A binder for this site on a bacterial PqqD family protein faces a mixed chemical problem: exposed strand backbone needs hydrogen-bond partners, while the neighbouring strand and helix surfaces intersperse oily side chains with charged ones. All structures and binding effects here are model predictions, so experiments might show something different.

The target sequence is: MRILKLSDNVSLKQYQEKYMLFDNLNGNIYKLNRLSYEILLLCDGKSTDEDIINNIINNFAVSTEKAAKDFDDIINTLLDKHYVLNII

The starting minibinder, 91 residues long, is: MEDFEEELKKFAESIKKAMPQPENNAMTKYTSPSLAKLLKLIRKAVKKEAKGMSEPEAEALKRKYMDRFMEIVFRAFVKVIAENEAKRKNQ

The predicted pose of the binder on its target:
């Protein structure tokens, strides 16, 4: 079980139908799909993996399989880059 | 400021030509040497203006400059991406 928090060194931005993660330390810019943007908004330092996945399933028209896959894709990558933190 | 505006124009051109680098199914990295230069310019301006400030004041100034920087960069990025998508639809 993980409790996920977005690092203070990155910023999420949304404008029109575009979603972005910006690395404030290194100046890297990443385009996100909408679902990944929404997943990262839920990384609030209070929610577990399960909490976030359940929220996505309940609030978006996506299958459990797609929600879990998109969650794994974005979260594992960002943990590896230290843009998302496990605070336990 | 003319250095910042000139480098911002170079950033937009570099993103226009950039080869998107998928990290996974959910996110794509865009690489630009101009983005690193823009970040250096902002840090330099903050450092100069923050001379003599307390640590909390300097941190607040840094956050203000970074917020403005991100807004400007984000608007340039969105414009370029929208133009690229329109170009693909017209092919």
């Amino acid at each position: 079980m993980r409790i996920l928090k977005l690092s203070d060194n990155v910023s999420l931005k949304q404008y029109q139908e575009k979603y972005m993660l910006f690395d404030n330390l290194n100046g890297n810019i990443y385009k996100l799909n909408r679902l990944s943007y929404e997943i990262l908004l839920l990384c609030d330092g209070k929610s577990t993996d399960e909490d976030i996945i359940n929220n996505i399933i309940n609030n978006f028209a996506v299958s459990t399989e797609k929600a879990a896959k998109d969650f794994d894709d974005i979260i594992n990558t960002l943990l590896d880059k230290h843009y998302v933190l496990n605070i336990i | 400021m003319e250095d910042f505006e000139e480098e911002l124009k170079k950033f937009a051109e570099s993103i226009k030509k950039a080869m998107p680098q998928p990290e996974n199914n959910a996110m794509t990295k865009y690489t630009s040497p101009s983005l690193a230069k823009l970040l250096k310019l902002i840090r330099k301006a903050v450092k100069k203006e923050a001379k003599g400030m307390s640590e909390p004041e300097a941190e607040a100034l840094k956050r203000k400059y970074m917020d403005r920087f991100m807004e400007i960069v984000f608007r340039a990025f969105v414009k370029v991406i929208a133009e690229n998508e329109a170009k693909r639809k017209n092919q």

The binder lays its second strand alongside the target's Ile29 to Lys31 and rests two helices against the adjoining surface. Each candidate is built on the current lead, the best design so far, and compared with it. Edits always refer to the binder.

The first candidate is M66E+E85F. In the binder's third helix, Met66 rests on the target's Asn24 and Glu85 forms a salt bridge with its Lys18. The variant's predicted hold on the target is weaker. Glu66 only grazes Asn24 and Phe85 finds no lasting partner; either loss could be responsible.

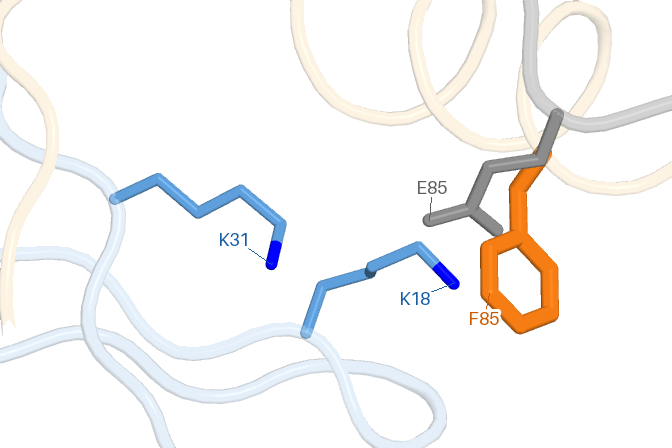
E85F near the target's Lys18 and Lys31, with the old side chain gray, the new one orange and target residues blue. Here and below, any dashes link polar atoms that lie close in one sampled model; the text counts only contacts that most of the models share.

F77L changes a third-helix ring that lies against the target's Ile29. With this edit, the binder is expected to track the current lead closely, and it is set aside. Leu77 touches the target's Met20 and Ile29, suggesting that this greasy patch does not require an aromatic partner.

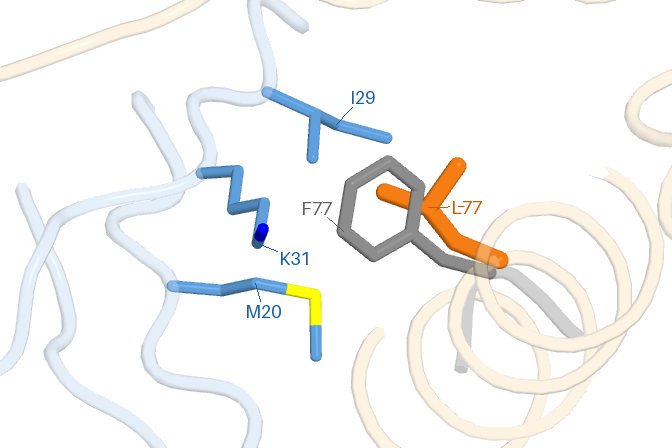
F77L with the target's Met20, Ile29 and Lys31.

E23D+T28I alters both binder strands. Glu23 contacts the target's Tyr30 and pairs with its Lys81, while Thr28 hydrogen-bonds to its Lys31, backbone to backbone. Against the current lead, the prediction is a tie, so neither edit is kept. The pose shifts, the shorter Asp23 pairs with Lys31, and Ile28 retains the backbone bond. One salt bridge may substitute for the other.

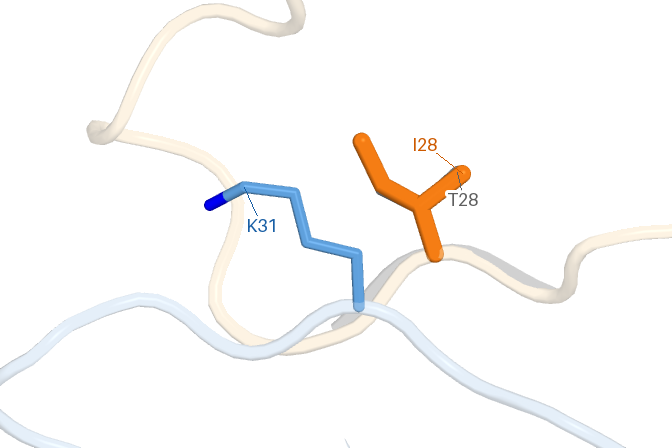
T28I beside the target's Lys31.

T28Q changes only the residue making that backbone bond to the target's Lys31. The computed call is a gain in binding, and this becomes the current lead. The bond persists, and the binder's Glu23 now lies against the target's Lys81, although its Ala26 loses the target's Ile74. These contacts do not clearly explain the gain.

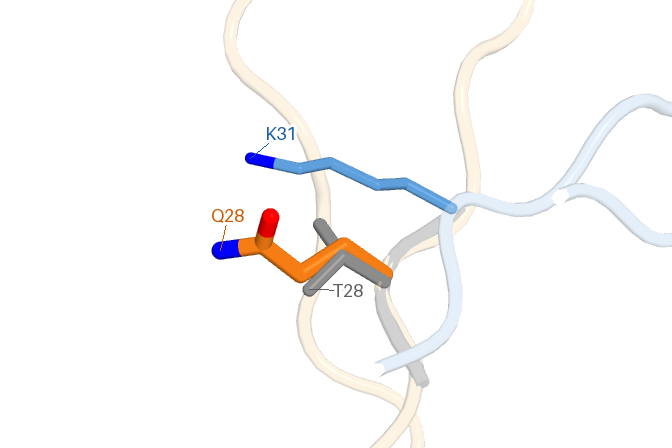
T28Q beside the target's Lys31.

K29H replaces a second-strand lysine lying across the target's Asn28 and Tyr30. The predicted verdict is an impaired binder. His29 keeps both contacts and adds a hydrogen bond to Asn28, but the binder's Tyr30 loses the target's Lys31. An extra hydrogen bond need not mean a better interface.

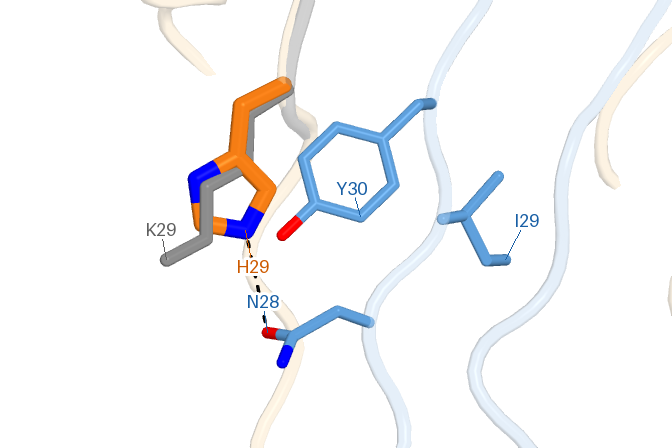
K29H with the target's Asn28, Ile29 and Tyr30.

K29H+I81V repeats that swap and shortens the third helix's Ile81, which only brushes the target's Lys18 and Lys31. The modelled hold is again weaker than the current lead's. His29 bonds to Asn28 as before, and Val81 settles against both lysines, but the binder's Leu39 loses the target's Phe22. The valine evidently does not rescue the histidine edit.

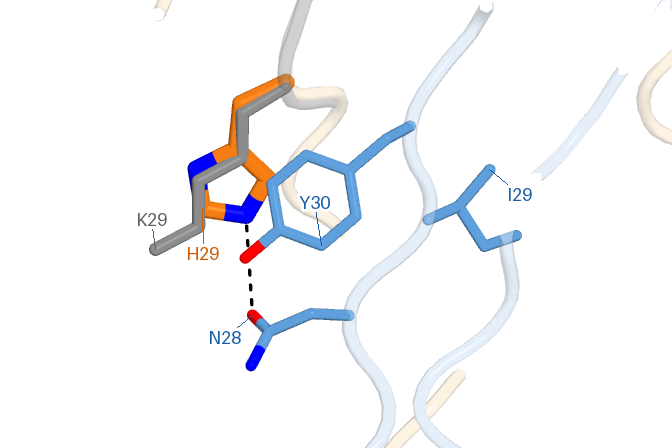
K29H, made alongside I81V, with the target's Asn28, Ile29 and Tyr30.

A26G+K29H+E71N+V80A combines the same swap with three others. The loop's Ala26 makes a backbone bond to the target's Asn33, while Glu71 and Val80 in the third helix have no stable target contact. With these edits, the binder is predicted to outbind the current lead, and all four carry forward.

Gly26 keeps the backbone bond, His29 contacts the target's Asn28 and Tyr30, Asn71 skims its Lys13, and Ala80 stays clear. The binder's Asp67 gains a salt bridge to Lys13, and its Met27 reaches the target's Lys81. These additions may help, but no single edit can take the credit.

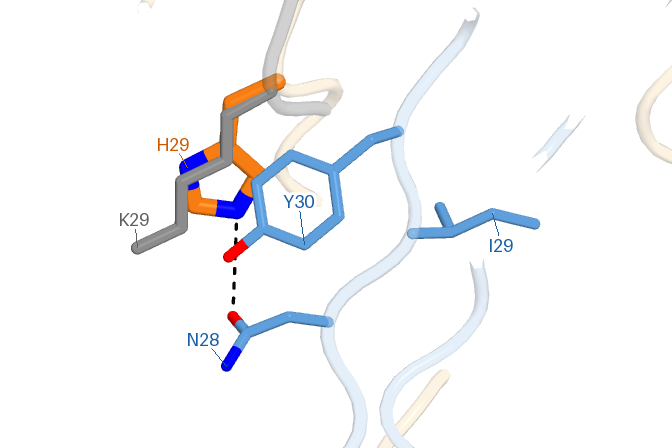
K29H, in the four-edit candidate, with the target's Asn28, Ile29 and Tyr30.

A36K lengthens a second-helix residue that has no persistent target contact. The predicted advantage goes to the current lead. Lys36 hardly reaches the target's Asn26, while the binder's distant Glu23 leaves the target's Tyr30 and Lys81 and bonds to its Asn33. The lost salt bridge may be the cost, though the connection to this edit is unclear.

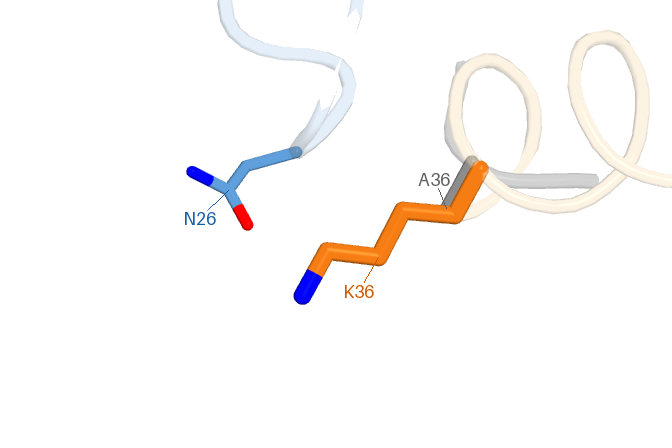
A36K near the target's Asn26.

M70V shortens a third-helix side chain resting on the target's Phe22. The binding call is a predicted gain, giving a new current lead. Val70 touches the target's Ser11, Lys13 and Phe22, and the binder's Met66 and Phe69 regain the target's Asn24 and Phe22 respectively, although a few other contacts lapse. A compact, branched side chain may seat the helix better against these strands.

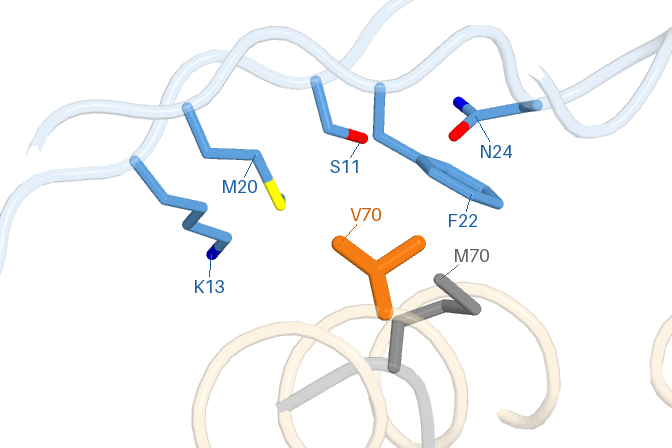
M70V with the target's Ser11, Lys13, Met20, Phe22 and Asn24.

F77W enlarges the ring that now spans the target's Met20, Ile29, Tyr30 and Lys31. The computed verdict is an equivalent binder, and Phe77 stays. Trp77 trades the target's Tyr30 for its Tyr19. Since leucine also tied, this position seems to accept hydrophobic side chains of quite different sizes.

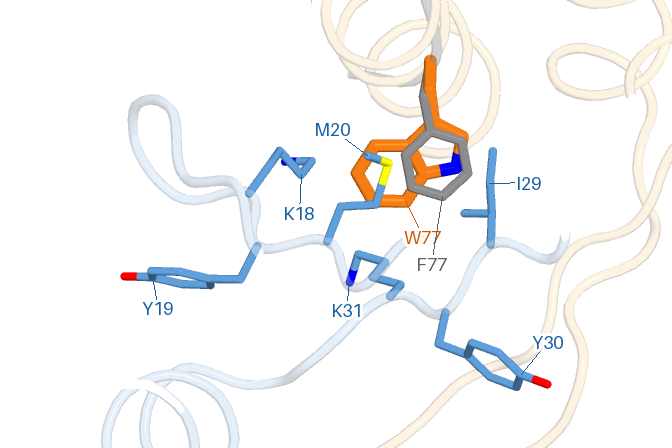
F77W with the target's Tyr19, Met20, Ile29, Tyr30 and Lys31.

E2K+N25S changes Glu2, a first-helix residue with no regular target contact, and the loop's Asn25, which glances off the target's Asn33, Lys69 and Asp73. The predicted hold is stronger, and both edits enter the current lead. Lys2 remains unengaged, while Ser25 hydrogen-bonds to Asp73 and the binder's Arg75 meets the target's Tyr15. A short hydroxyl suits a nearby carboxylate, but the charge reversal could also contribute.

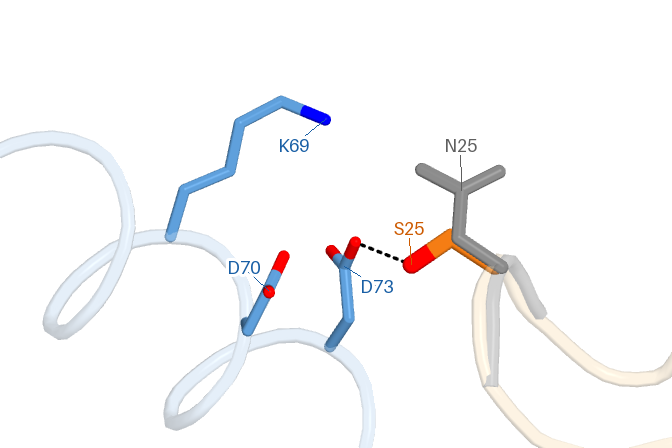
N25S with the target's Lys69, Asp70 and Asp73.

M27Q+Q28L alters adjacent second-strand residues. Met27 nestles among the target's Tyr30, Leu32, Ile74, Leu78 and Lys81, and Gln28 makes the backbone bond to its Lys31. With this pair, the binder is expected to fall far short of the current lead. Leu28 keeps the bond, but Gln27 has no lasting contact and the binder's Glu23 loses its salt bridge. Vacating the oily pocket is the likely cause, though the edits are not separated.

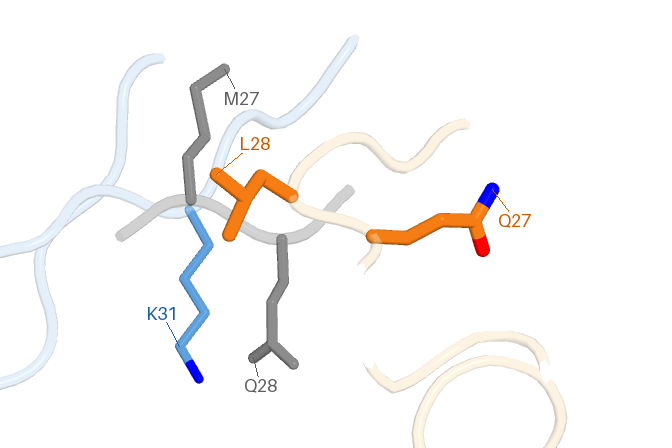
M27Q+Q28L near the target's Lys31, with the old binder laid onto the new pose.

N24E replaces the first-strand asparagine that touches the target's Asp73 and Ile74 and hydrogen-bonds to Thr77 and the Asp73 backbone. The modelled advantage lies with the current lead. Glu24 disengages and the binder's Glu23 loses the target's Lys81, although Ser25 picks up Thr77. A carboxylate cannot donate hydrogen bonds as the amide does, and Asp73 probably repels it.

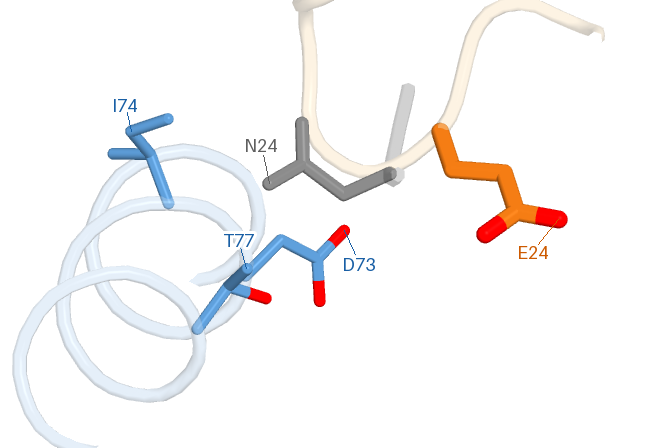
N24E with the target's Asp73, Ile74 and Thr77.

N24D+H29E puts a shorter acid in place of that asparagine and also replaces His29, which leans on the target's Tyr30. The computed call is a loss in binding. Glu29 keeps that contact, but Asp24 disengages and the binder's Glu23 again loses its salt bridge. Aspartate nearly matches asparagine in shape, which points to charge or hydrogen bonding, although H29E may share responsibility.

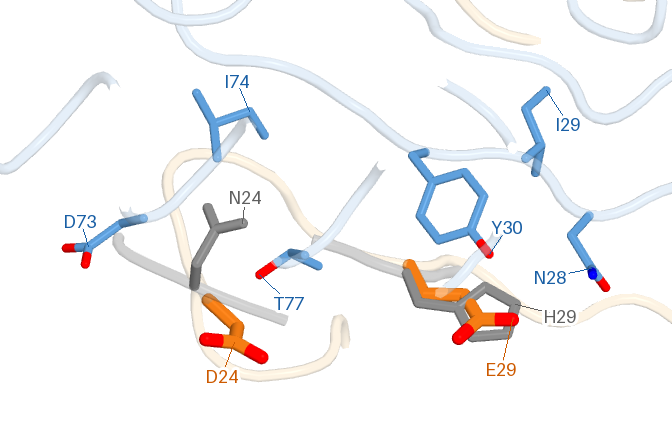
N24D+H29E with the target's Asn28, Ile29, Tyr30, Asp73, Ile74 and Thr77.

M27D changes only the methionine seated among the target's Tyr30, Leu32, Ile74, Leu78 and Lys81. The predicted verdict is a severely impaired binder. Asp27 merely skirts the target's Lys31 and Ile74, and the binder's Glu23 bridge breaks. Burying a charge is costly, and together with the glutamine variant this suggests that the pocket needs a hydrophobic occupant.

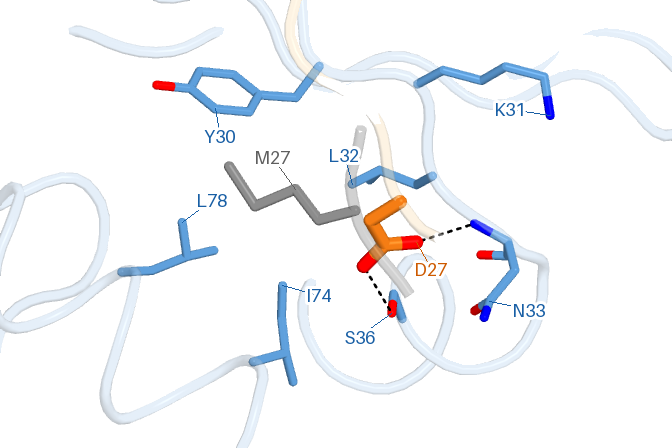
M27D with the target's Tyr30, Lys31, Leu32, Ile74 and Leu78.

Y30R replaces the binder's second-strand tyrosine, which bonds to the target's Ile29 backbone and lies against its Lys31. The modelled hold is far weaker. Arg30 preserves the backbone bond but loses Lys31, and the binder's Arg75 leaves the target's Tyr15. An aromatic ring can cover a lysine's hydrocarbon stem, whereas arginine probably brings like charges together.

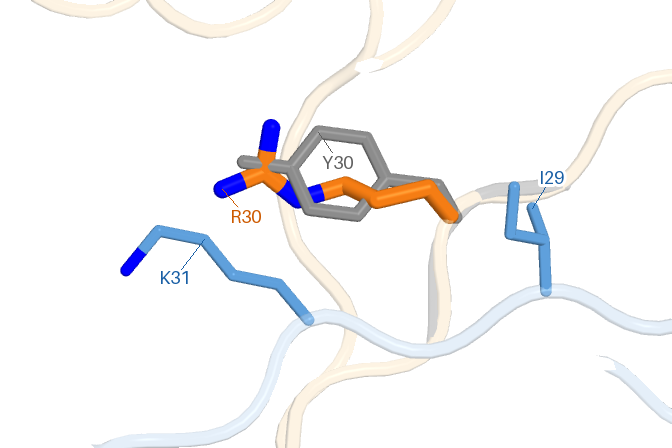
Y30R with the target's Ile29 and Lys31.

The best design overall is therefore the lead reached with E2K+N25S, carrying E2K+N25S+A26G+T28Q+K29H+M70V+E71N+V80A. It is predicted to bind far better than the start, with a confidently modelled interface.

Its sequence is: MKDFEEELKKFAESIKKAMPQPENSGMQHYTSPSLAKLLKLIRKAVKKEAKGMSEPEAEALKRKYMDRFVNIVFRAFVKAIAENEAKRKNQ

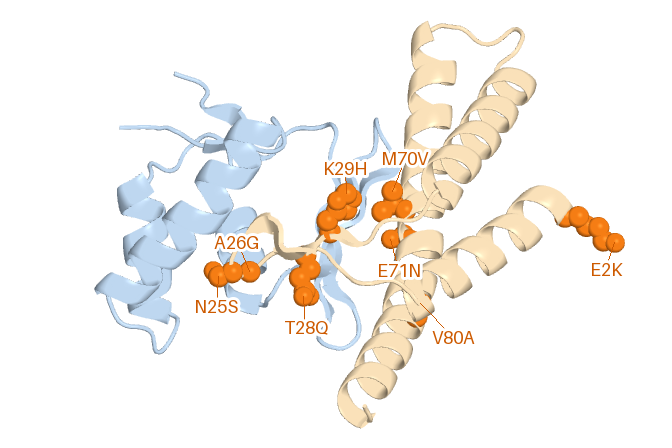
The whole final complex, with the target pale blue, the binder pale orange and side chains that differ from the start as orange spheres.

For this target, the predictions favor backbone pairing from binder positions 26, 28 and 30 to the target's Asn33, Lys31 and Ile29, supported by well-matched side chains. The clearest preferences are hydrophobic Met27 in the pocket formed by the target's Tyr30, Leu32, Ile74 and Leu78, and the binder's aromatic Tyr30 against the target's Lys31. Near the target's Asp73, they favor neutral hydrogen-bond donors: Asn24 and, less certainly, Ser25. Glutamine is preferred to threonine at binder position 28.

Along the binder's third helix, the predictions favor compact Val70 against the target's Phe22 and accept leucine, phenylalanine or tryptophan at 77. The binder's Glu23, Asp67 and Glu85 pair with target lysines, although their individual worth is not established. The substitutions to avoid on the binder are polar or charged residues at 27, acids at 24, arginine at 30 and lysine at 36.